The starting design is a 71-residue minibinder that rests its first two helices against its target, a bacterial NADH dehydrogenase.

Target sequence: MLSEATRSAIRGEVERYPHKKTALLPSLKLAQREAGWLSSDTLAEVADLVGVPHSNAVELATFYSMLFTVPVPKTRVEVCVQLPCALVGAEQTAEQIARGVGVELHGPPHRRHGVSPDGAIEVGTTVECYGACHRAPMCRVGDDYVEHLDSDEAVARLVADLKRR

Starting binder: SRRERIRRMRNFLELVRFNLDEFPYDPEELEELYEALVRYIRRFGRRTGDYELAREAERELERIYYRFRHR

In silico complex, binder last:
């Protein structure tokens, strides 16, 4: 069930457009931002808020590739393991983050990956780390950079933040 | 355990090989990196007390460095 903040935002989208159906795509994007993906229950709730048949929401969600109708991780964490980062313990930092959020990492060291049991958080390693290796250990959370992960306290703060999302 | 230490060092050396193969390093950068990698391996040996594993890893790193220094 969507939060009141998201429901209010969806009602605002409906009011912006002269035709209810035009608000459906922006409304589904708002719901996905909160829920991470669009379950059948979430699709039904958005359709009800917009005032369109449930089938319209399903059709739109299955048509657009940016709308997910199967579980995907809501939050993605990528830890840099280019050599400057590896030399300051990035592999261990990735293991600490993964343990903290209940993720088991699999795969080769340059591209390890795992998803938490509830499917909400993905943790992995990467060598594609633009412009910030000198501030290692570091990671990306979605599109945001988190730098100076060089203490147990810094990692613990990140883990707590990931769990709140 | 020793099995975990072996896994960690094996993963580290595989990561080294992948980075050297994937990214271009000029000779000066490669030399600096090699020195840093040797220090890392020796520190690992001191911290864990597993000097035999560190020595083996250093020999493997030397083989890796030679390959990329001369390509």
């Amino acid at each position: 069930m969507l939060s009141e903040a998201t429901r209010s935002a969806i009602r605002g989208e409906v009011e912006r457009y002269p035709h209810k159906k035009t608000a459906l795509l922006p409304s589904l994007k708002l719901a996905q931002r909160e829920a991470g993906w669009l379950s059948s229950d979430t699709l039904a709730e958005v359709a009800d808020l917009v005032g369109v048949p449930h089938s319209n929401a399903v059709e739109l969600a299955t048509f657009y590739s940016m709308l997910f109708t199967v579980p995907v991780p809501k939050t993605r964490v990528e830890v840099c393991v280019q050599l400057p980062c590896a030399l300051v313990g990035a592999e261990q930092t990735a293991e600490q983050i993964a343990r903290g959020v209940g993720v088991e990492l699999h795969g080769p060291p340059h591209r390890r990956h795992g998803v938490s049991p509830d499917g909400a958080i993905e943790v992995g390693t990467t060598v594609e780390c633009y412009g910030a290796c000198h501030r290692a250990p570091m990671c990306r959370v979605g599109d945001d950079y988190v730098e100076h992960l060089d203490s147990d306290e810094a990692v613990a703060r990140l883990v707590a933040d990931l769990k709140r999302r | 355990s020793r099995r975990e230490r072996i896994r960690r060092m094996r993963n580290f050396l595989e990561l080294v090989r992948f980075n050297l193969d994937e990214f271009p390093y000029d000779p000066e950068e490669l030399e600096e990196l090699y020195e840093a990698l040797v220090r890392y391996i020796r520190r690992f040996g001191r911290r864990t007390g597993d000097y035999e594993l560190a020595r083996e890893a250093e020999r493997e790193l030397e083989r890796i460095y030679y390959r990329f220094r001369h390509r």

Helix 1 supplies most of the interface. Its Phe12 and Leu15 lie against target Ala86 and Val81, Phe18 meets target His110, and Arg7 forms a salt bridge with target Glu95. Binder Phe23 reaches target Val127 from the following loop, while helix 2 covers target Leu83 and Leu87.

All structures and binding outcomes here are computed, and none has been checked by experiment. Each mutant is compared with the reference, meaning the best design up to that point.

What happens to binding in the Leu33Trp + Leu37Ile mutant?

Prediction: It likely goes up. On helix 2, Leu33 touches only target Leu83, whereas the broad tryptophan ring also covers Pro84 and Leu87. Ile37 merely grazes the target, where leucine rested on Leu87. Elsewhere, binder Phe12, Asn19 and Tyr25 gain contacts while Val16 and Ala36 lose theirs. Better coverage of this hydrophobic patch may explain the gain, though neither mutation is tested alone. Both are carried forward.

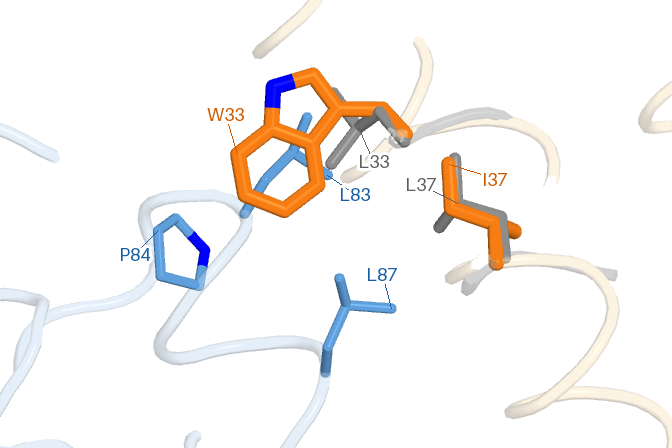
Leu33Trp + Leu37Ile beside target Leu83, Pro84 and Leu87, with old side chains gray, new ones orange and target residues blue. Here and below, any dashes link polar atoms that lie close in one sampled model; the discussion ignores those that don't recur across predictions.

Imagine a binder that differs from the reference only by Asn19Ile. How would its affinity compare?

Prediction: Higher than the reference. Asn19, on helix 1, hydrogen-bonds to the backbone of target Val81 and Leu83. Isoleucine gives up those bonds, stays against target Gln82 and Leu83, and adds Val127. Although binder Phe12 and Phe23 shed some contact, nonpolar packing seems worth more here than the amide's hydrogen bonds. Ile19 joins the reference.

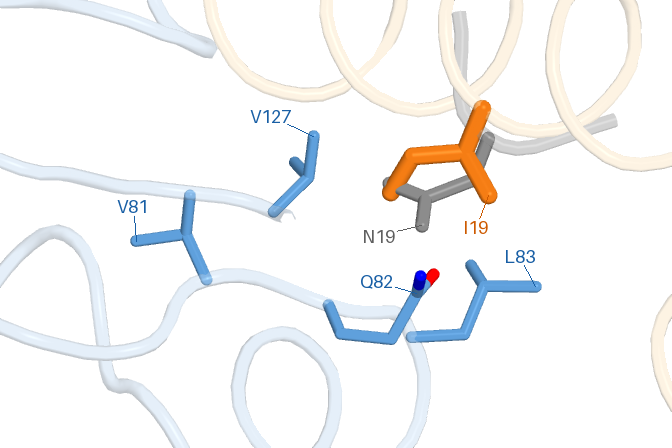
Asn19Ile among target Val81, Gln82, Leu83 and Val127.

Is the Arg8Met mutant predicted to bind more strongly?

Prediction: No, it appears to bind more weakly. Arg8, on helix 1, only brushes target Gln92, and methionine settles more fully against it. That closer contact does not explain the decline, though losing a positive charge near target Glu95 might. Arg8 stays.

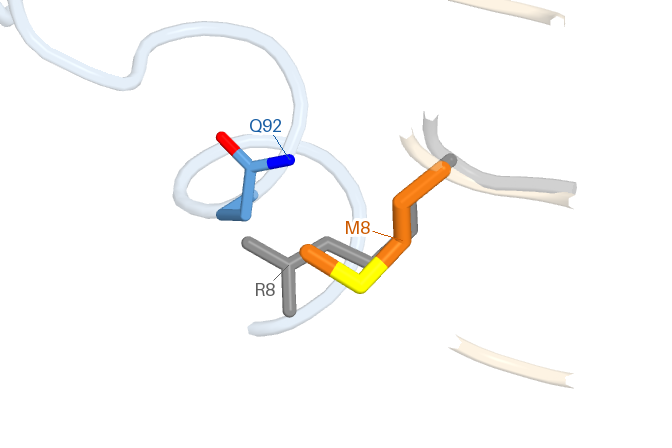
Arg8Met next to target Gln92.

Assume Leu15Phe is introduced. Is binding predicted to drop?

Prediction: Yes, and steeply. Leu15 sits mid-helix 1, nestled among target Val81, Glu91, Pro109 and His110. With phenylalanine, the binder cannot be placed reliably on the target. The ring is still hydrophobic, so its size or shape is the probable trouble. Leucine is retained.

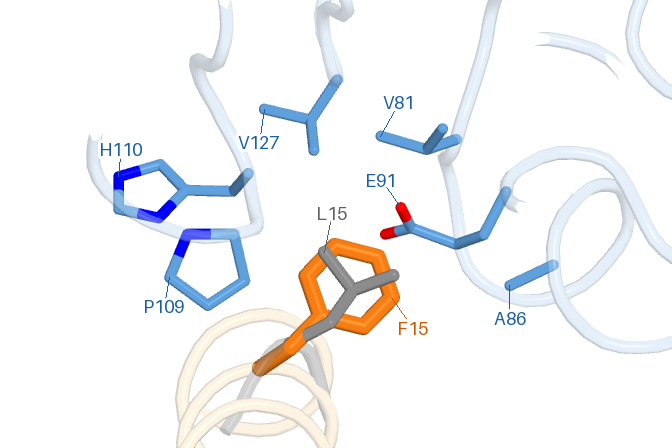
Leu15Phe amid target Val81, Glu91, Pro109 and His110.

Is Asn11Ser harmful or helpful?

Prediction: Helpful, apparently. Asn11, on helix 1, leans on target Pro109, while serine instead hydrogen-bonds to target Glu91 and Arg112. Its short side chain seems to put a hydroxyl at a suitable distance from these charged residues. The reference now includes Ser11.

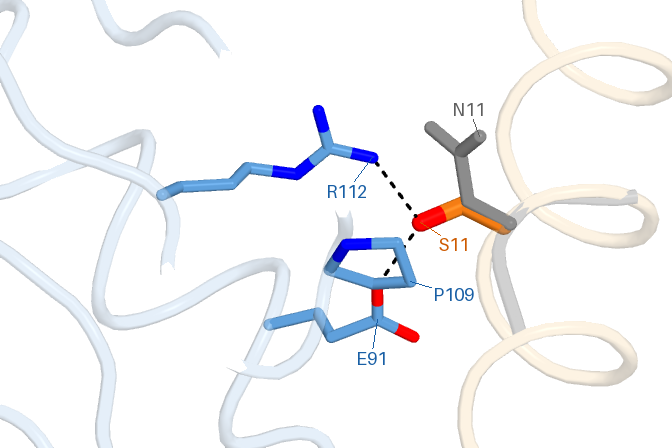
Asn11Ser with target Glu91, Pro109 and Arg112.

What happens to binding in the Glu4Arg + Trp33Met mutant?

Prediction: It likely stays put. Glu4, early in helix 1, lies near the like-charged target Glu95, while Arg4 makes no lasting contact. The salt bridge to Glu95 passes from binder Arg7 to Arg8. Met33 keeps target Leu83 but lets go of Pro84 and Leu87. Relieved repulsion may offset lost packing, or both effects may be small. Neither mutation is kept.

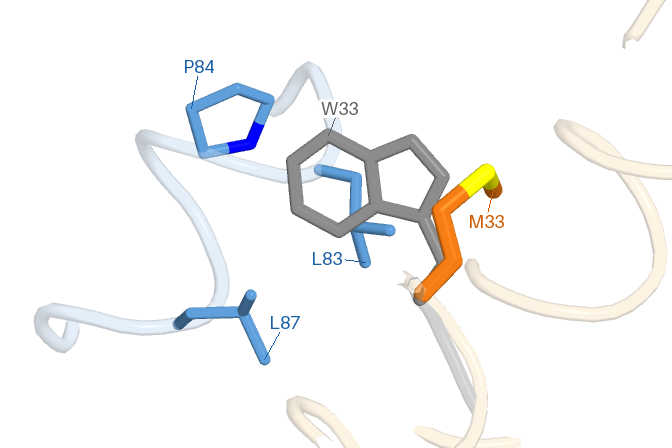
Trp33Met beside target Leu83, Pro84 and Leu87.

Picture the reference with only Phe18Arg + Tyr40Gln changed. How would its affinity compare?

Prediction: Far lower. In the reference, Phe18 on helix 1 rests against target His110, and Tyr40 on helix 2 against target Leu87. The mutant has no dependable bound arrangement. Trading both rings for charged or polar side chains plausibly strips away useful packing, but their shares cannot be separated. The reference stands.

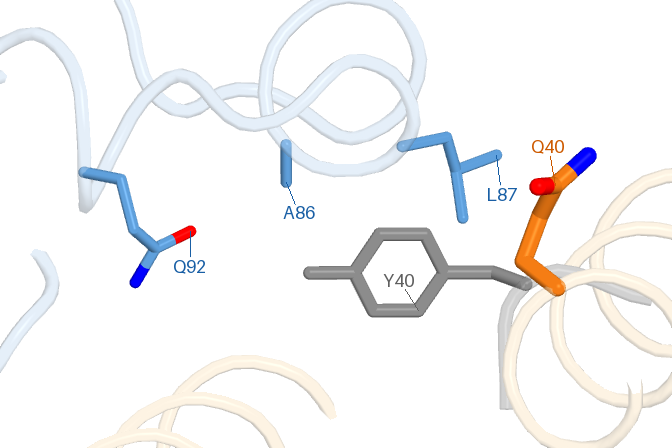
Tyr40Gln, overlaid on the earlier design's pose, near target Ala86, Leu87 and Gln92.

Is the Phe12Asp mutant expected to bind more tightly?

Prediction: No, it appears to bind much more weakly. Phe12, on helix 1, covers target Ala86 and Leu87. With aspartate, the binder's position becomes too uncertain to assign contacts. A small carboxylate would probably leave this nonpolar surface poorly covered and be costly to bury. Phe12 remains.

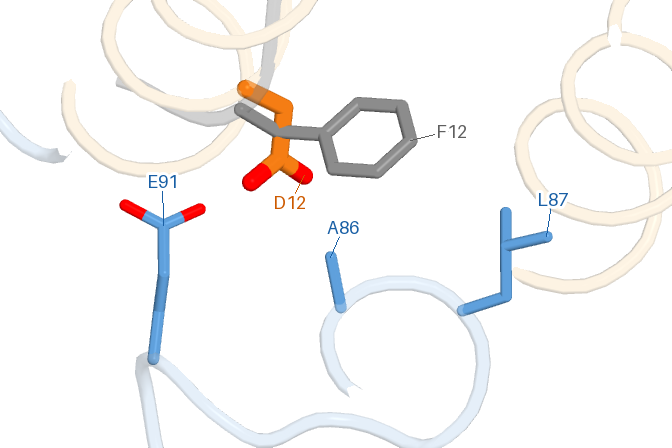
Phe12Asp, superimposed on the earlier design's pose, with target Ala86, Leu87 and Glu91.

Suppose Leu15His is introduced. Is binding predicted to fall?

Prediction: Yes, by a wide margin. Leucine's fit between target Val81, Glu91, Pro109 and His110 gives way to a complex with no trustworthy arrangement. Histidine is more polar than phenylalanine, yet both fare badly, suggesting that this site prefers a branched aliphatic side chain to a flat ring. Leu15 is again retained.

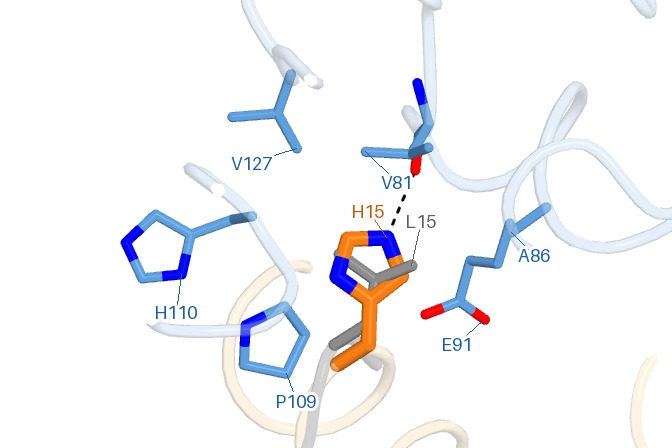
Leu15His amid target Val81, Glu91, Pro109 and His110.

Is Arg43Leu harmful or helpful?

Prediction: Neither, apparently. Arg43, on helix 2, scarcely reaches target Leu87, and leucine finds no consistent partner. The position seems too peripheral for a hydrophobic side chain to add anything. The reference is unchanged.

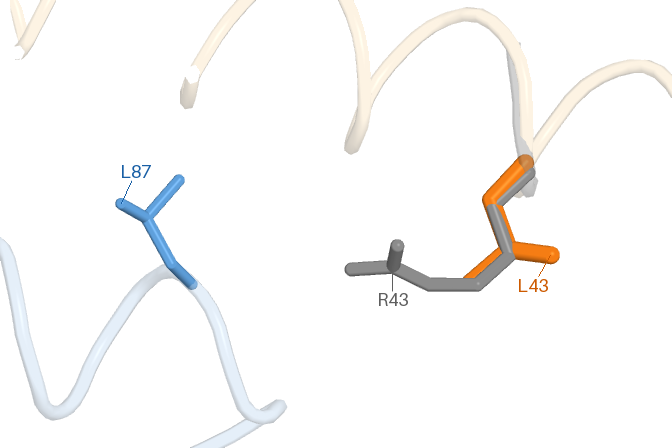
Arg43Leu near target Leu87.

What happens to binding in the Phe18Ser mutant?

Prediction: It likely goes down sharply. Serine still touches target His110 and even adds a hydrogen bond to it, while binder Tyr25 gains contact with target Leu83. These contacts alone do not account for the loss. A reasonable inference is that one hydrogen bond cannot replace the surface a phenyl ring buries. Phe18 stays.

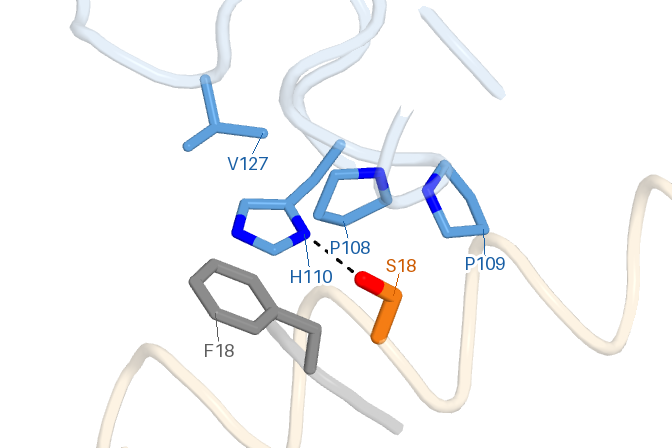
Phe18Ser with target Pro108, Pro109, His110 and Val127.

Imagine the reference carrying Ser11Asn + Trp33Leu. How would its affinity compare?

Prediction: Much lower. Both positions return to their starting residues. Asn11 rests on target Pro109 without serine's hydrogen bonds to Glu91 and Arg112, and Leu33 holds target Leu83 but not Pro84 or Leu87. Binder Arg8 gains a salt bridge with target Glu95 but also nears the like-charged target Arg99. The drop agrees with the earlier gains, without showing which reversal costs more. Ser11 and Trp33 remain.

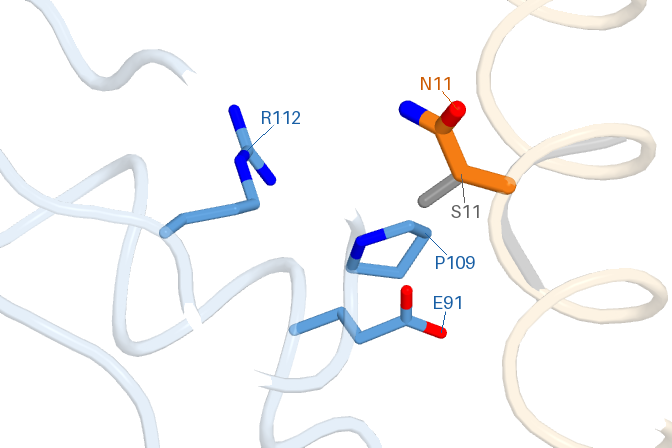
Ser11Asn with target Glu91, Pro109 and Arg112.

Is the Ile19Tyr + Trp33Val mutant predicted to bind more strongly?

Prediction: No, it appears far weaker. Ile19 and Trp33 both meet target Leu83, from different helices, and replacing them leaves no convincing placement for the binder. Tyrosine may crowd the space by target Gln82 and Val127, and valine may be too short to cover Pro84 and Leu87. Either or both could be responsible, and neither is adopted.

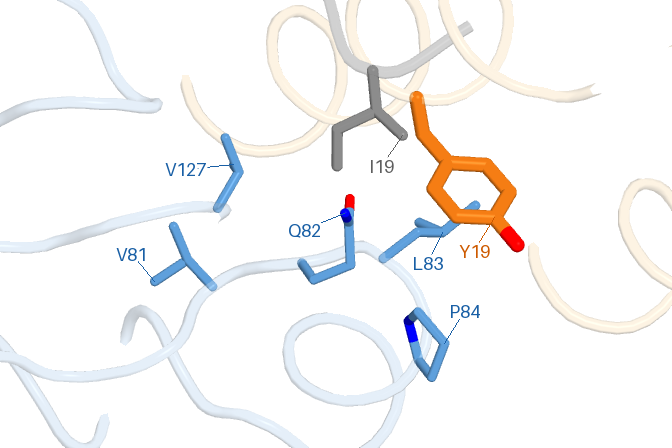
Ile19Tyr among target Val81, Gln82, Leu83, Pro84 and Val127.

Assume Ser11Met + Phe23Leu is introduced. Is binding predicted to drop?

Prediction: Yes, it is expected to drop. Met11 lies against target Arg112 but lacks the hydroxyl that bonded to it and to Glu91. In the binder's loop, Leu23 loses phenylalanine's hold on target Val127. Each loss could contribute, and the reference keeps both of its residues.

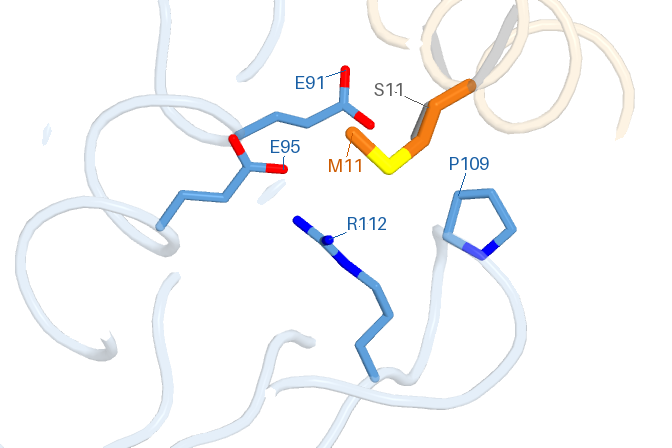
Ser11Met near target Glu91, Glu95, Pro109 and Arg112.

Is Phe23Leu + Tyr25Leu harmful or helpful?

Prediction: Very harmful, apparently. Leu23 leaves target Val127 and only skims Gln92's neighbouring loop at Gln82. Tyr25 lightly touches target Gln82 and Leu83, whereas Leu25 has no stable contact. The decline is large for such modest contacts, so the rings may also help shape the loop between the binder's helices. Both are retained.

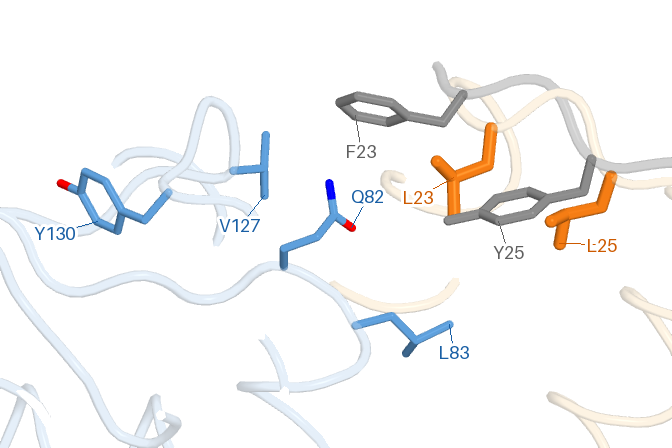
Phe23Leu + Tyr25Leu beside target Gln82, Leu83, Val127 and Tyr130.

What happens to binding in the Arg8Tyr + Phe23Tyr mutant?

Prediction: It likely falls a long way. Tyr8 rests on target Gln92, as Arg8 does in the current reference, and Tyr23 still meets target Val127. The differences lie elsewhere: binder Arg7 loses its salt bridge to target Glu95, and Ser11 its hydrogen bond to target Arg112, although the repulsion between binder Glu4 and Glu95 also disappears. This could reflect a shift at the start of helix 1, but it cannot be pinned on either mutation. Neither is carried forward.

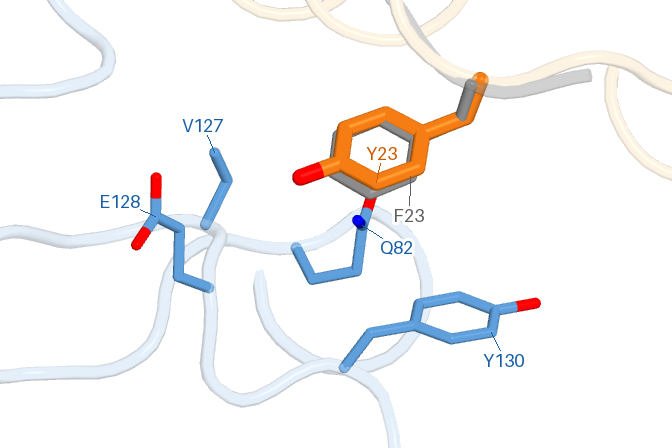
Phe23Tyr with target Gln82, Val127, Glu128 and Tyr130.

The best design overall carries Asn11Ser + Asn19Ile + Leu33Trp + Leu37Ile. It is predicted to bind far better than the starting design, with a confidently modelled interface.

Final binder: SRRERIRRMRSFLELVRFILDEFPYDPEELEEWYEAIVRYIRRFGRRTGDYELAREAERELERIYYRFRHR

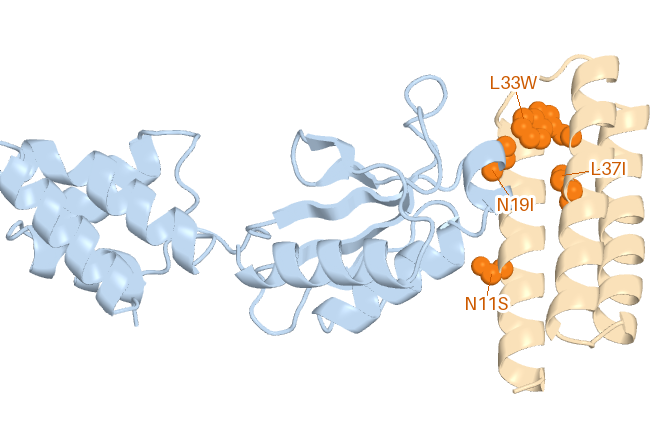
The whole final complex, with the target pale blue, the binder pale orange and side chains that differ from the start as orange spheres.

What does this target want from a binder?

The predictions favor close hydrophobic coverage of the target from Val81 to Leu87, extending to Pro109, His110 and Val127. On binder helix 1, that means phenylalanine at 12 and 18, leucine at 15 and isoleucine at 19. Beside this core, a small hydroxyl at binder position 11 suits target Glu91 and Arg112, and arginine fares better than methionine at 8.

Evidence from paired mutations, which is less direct, favors keeping binder Phe23, Tyr25 and Tyr40, with a large nonpolar side chain at 33. Tryptophan covers the most there, though methionine is tolerated alongside Glu4Arg. Binder position 43 accepts either arginine or leucine.

The predictions argue against rings at 15, an acid at 12, a small polar residue at 18 and replacing both loop aromatics with leucine. A hydrogen bond appears to pay beside the target's charged residues, but not when it comes at the expense of hydrophobic packing.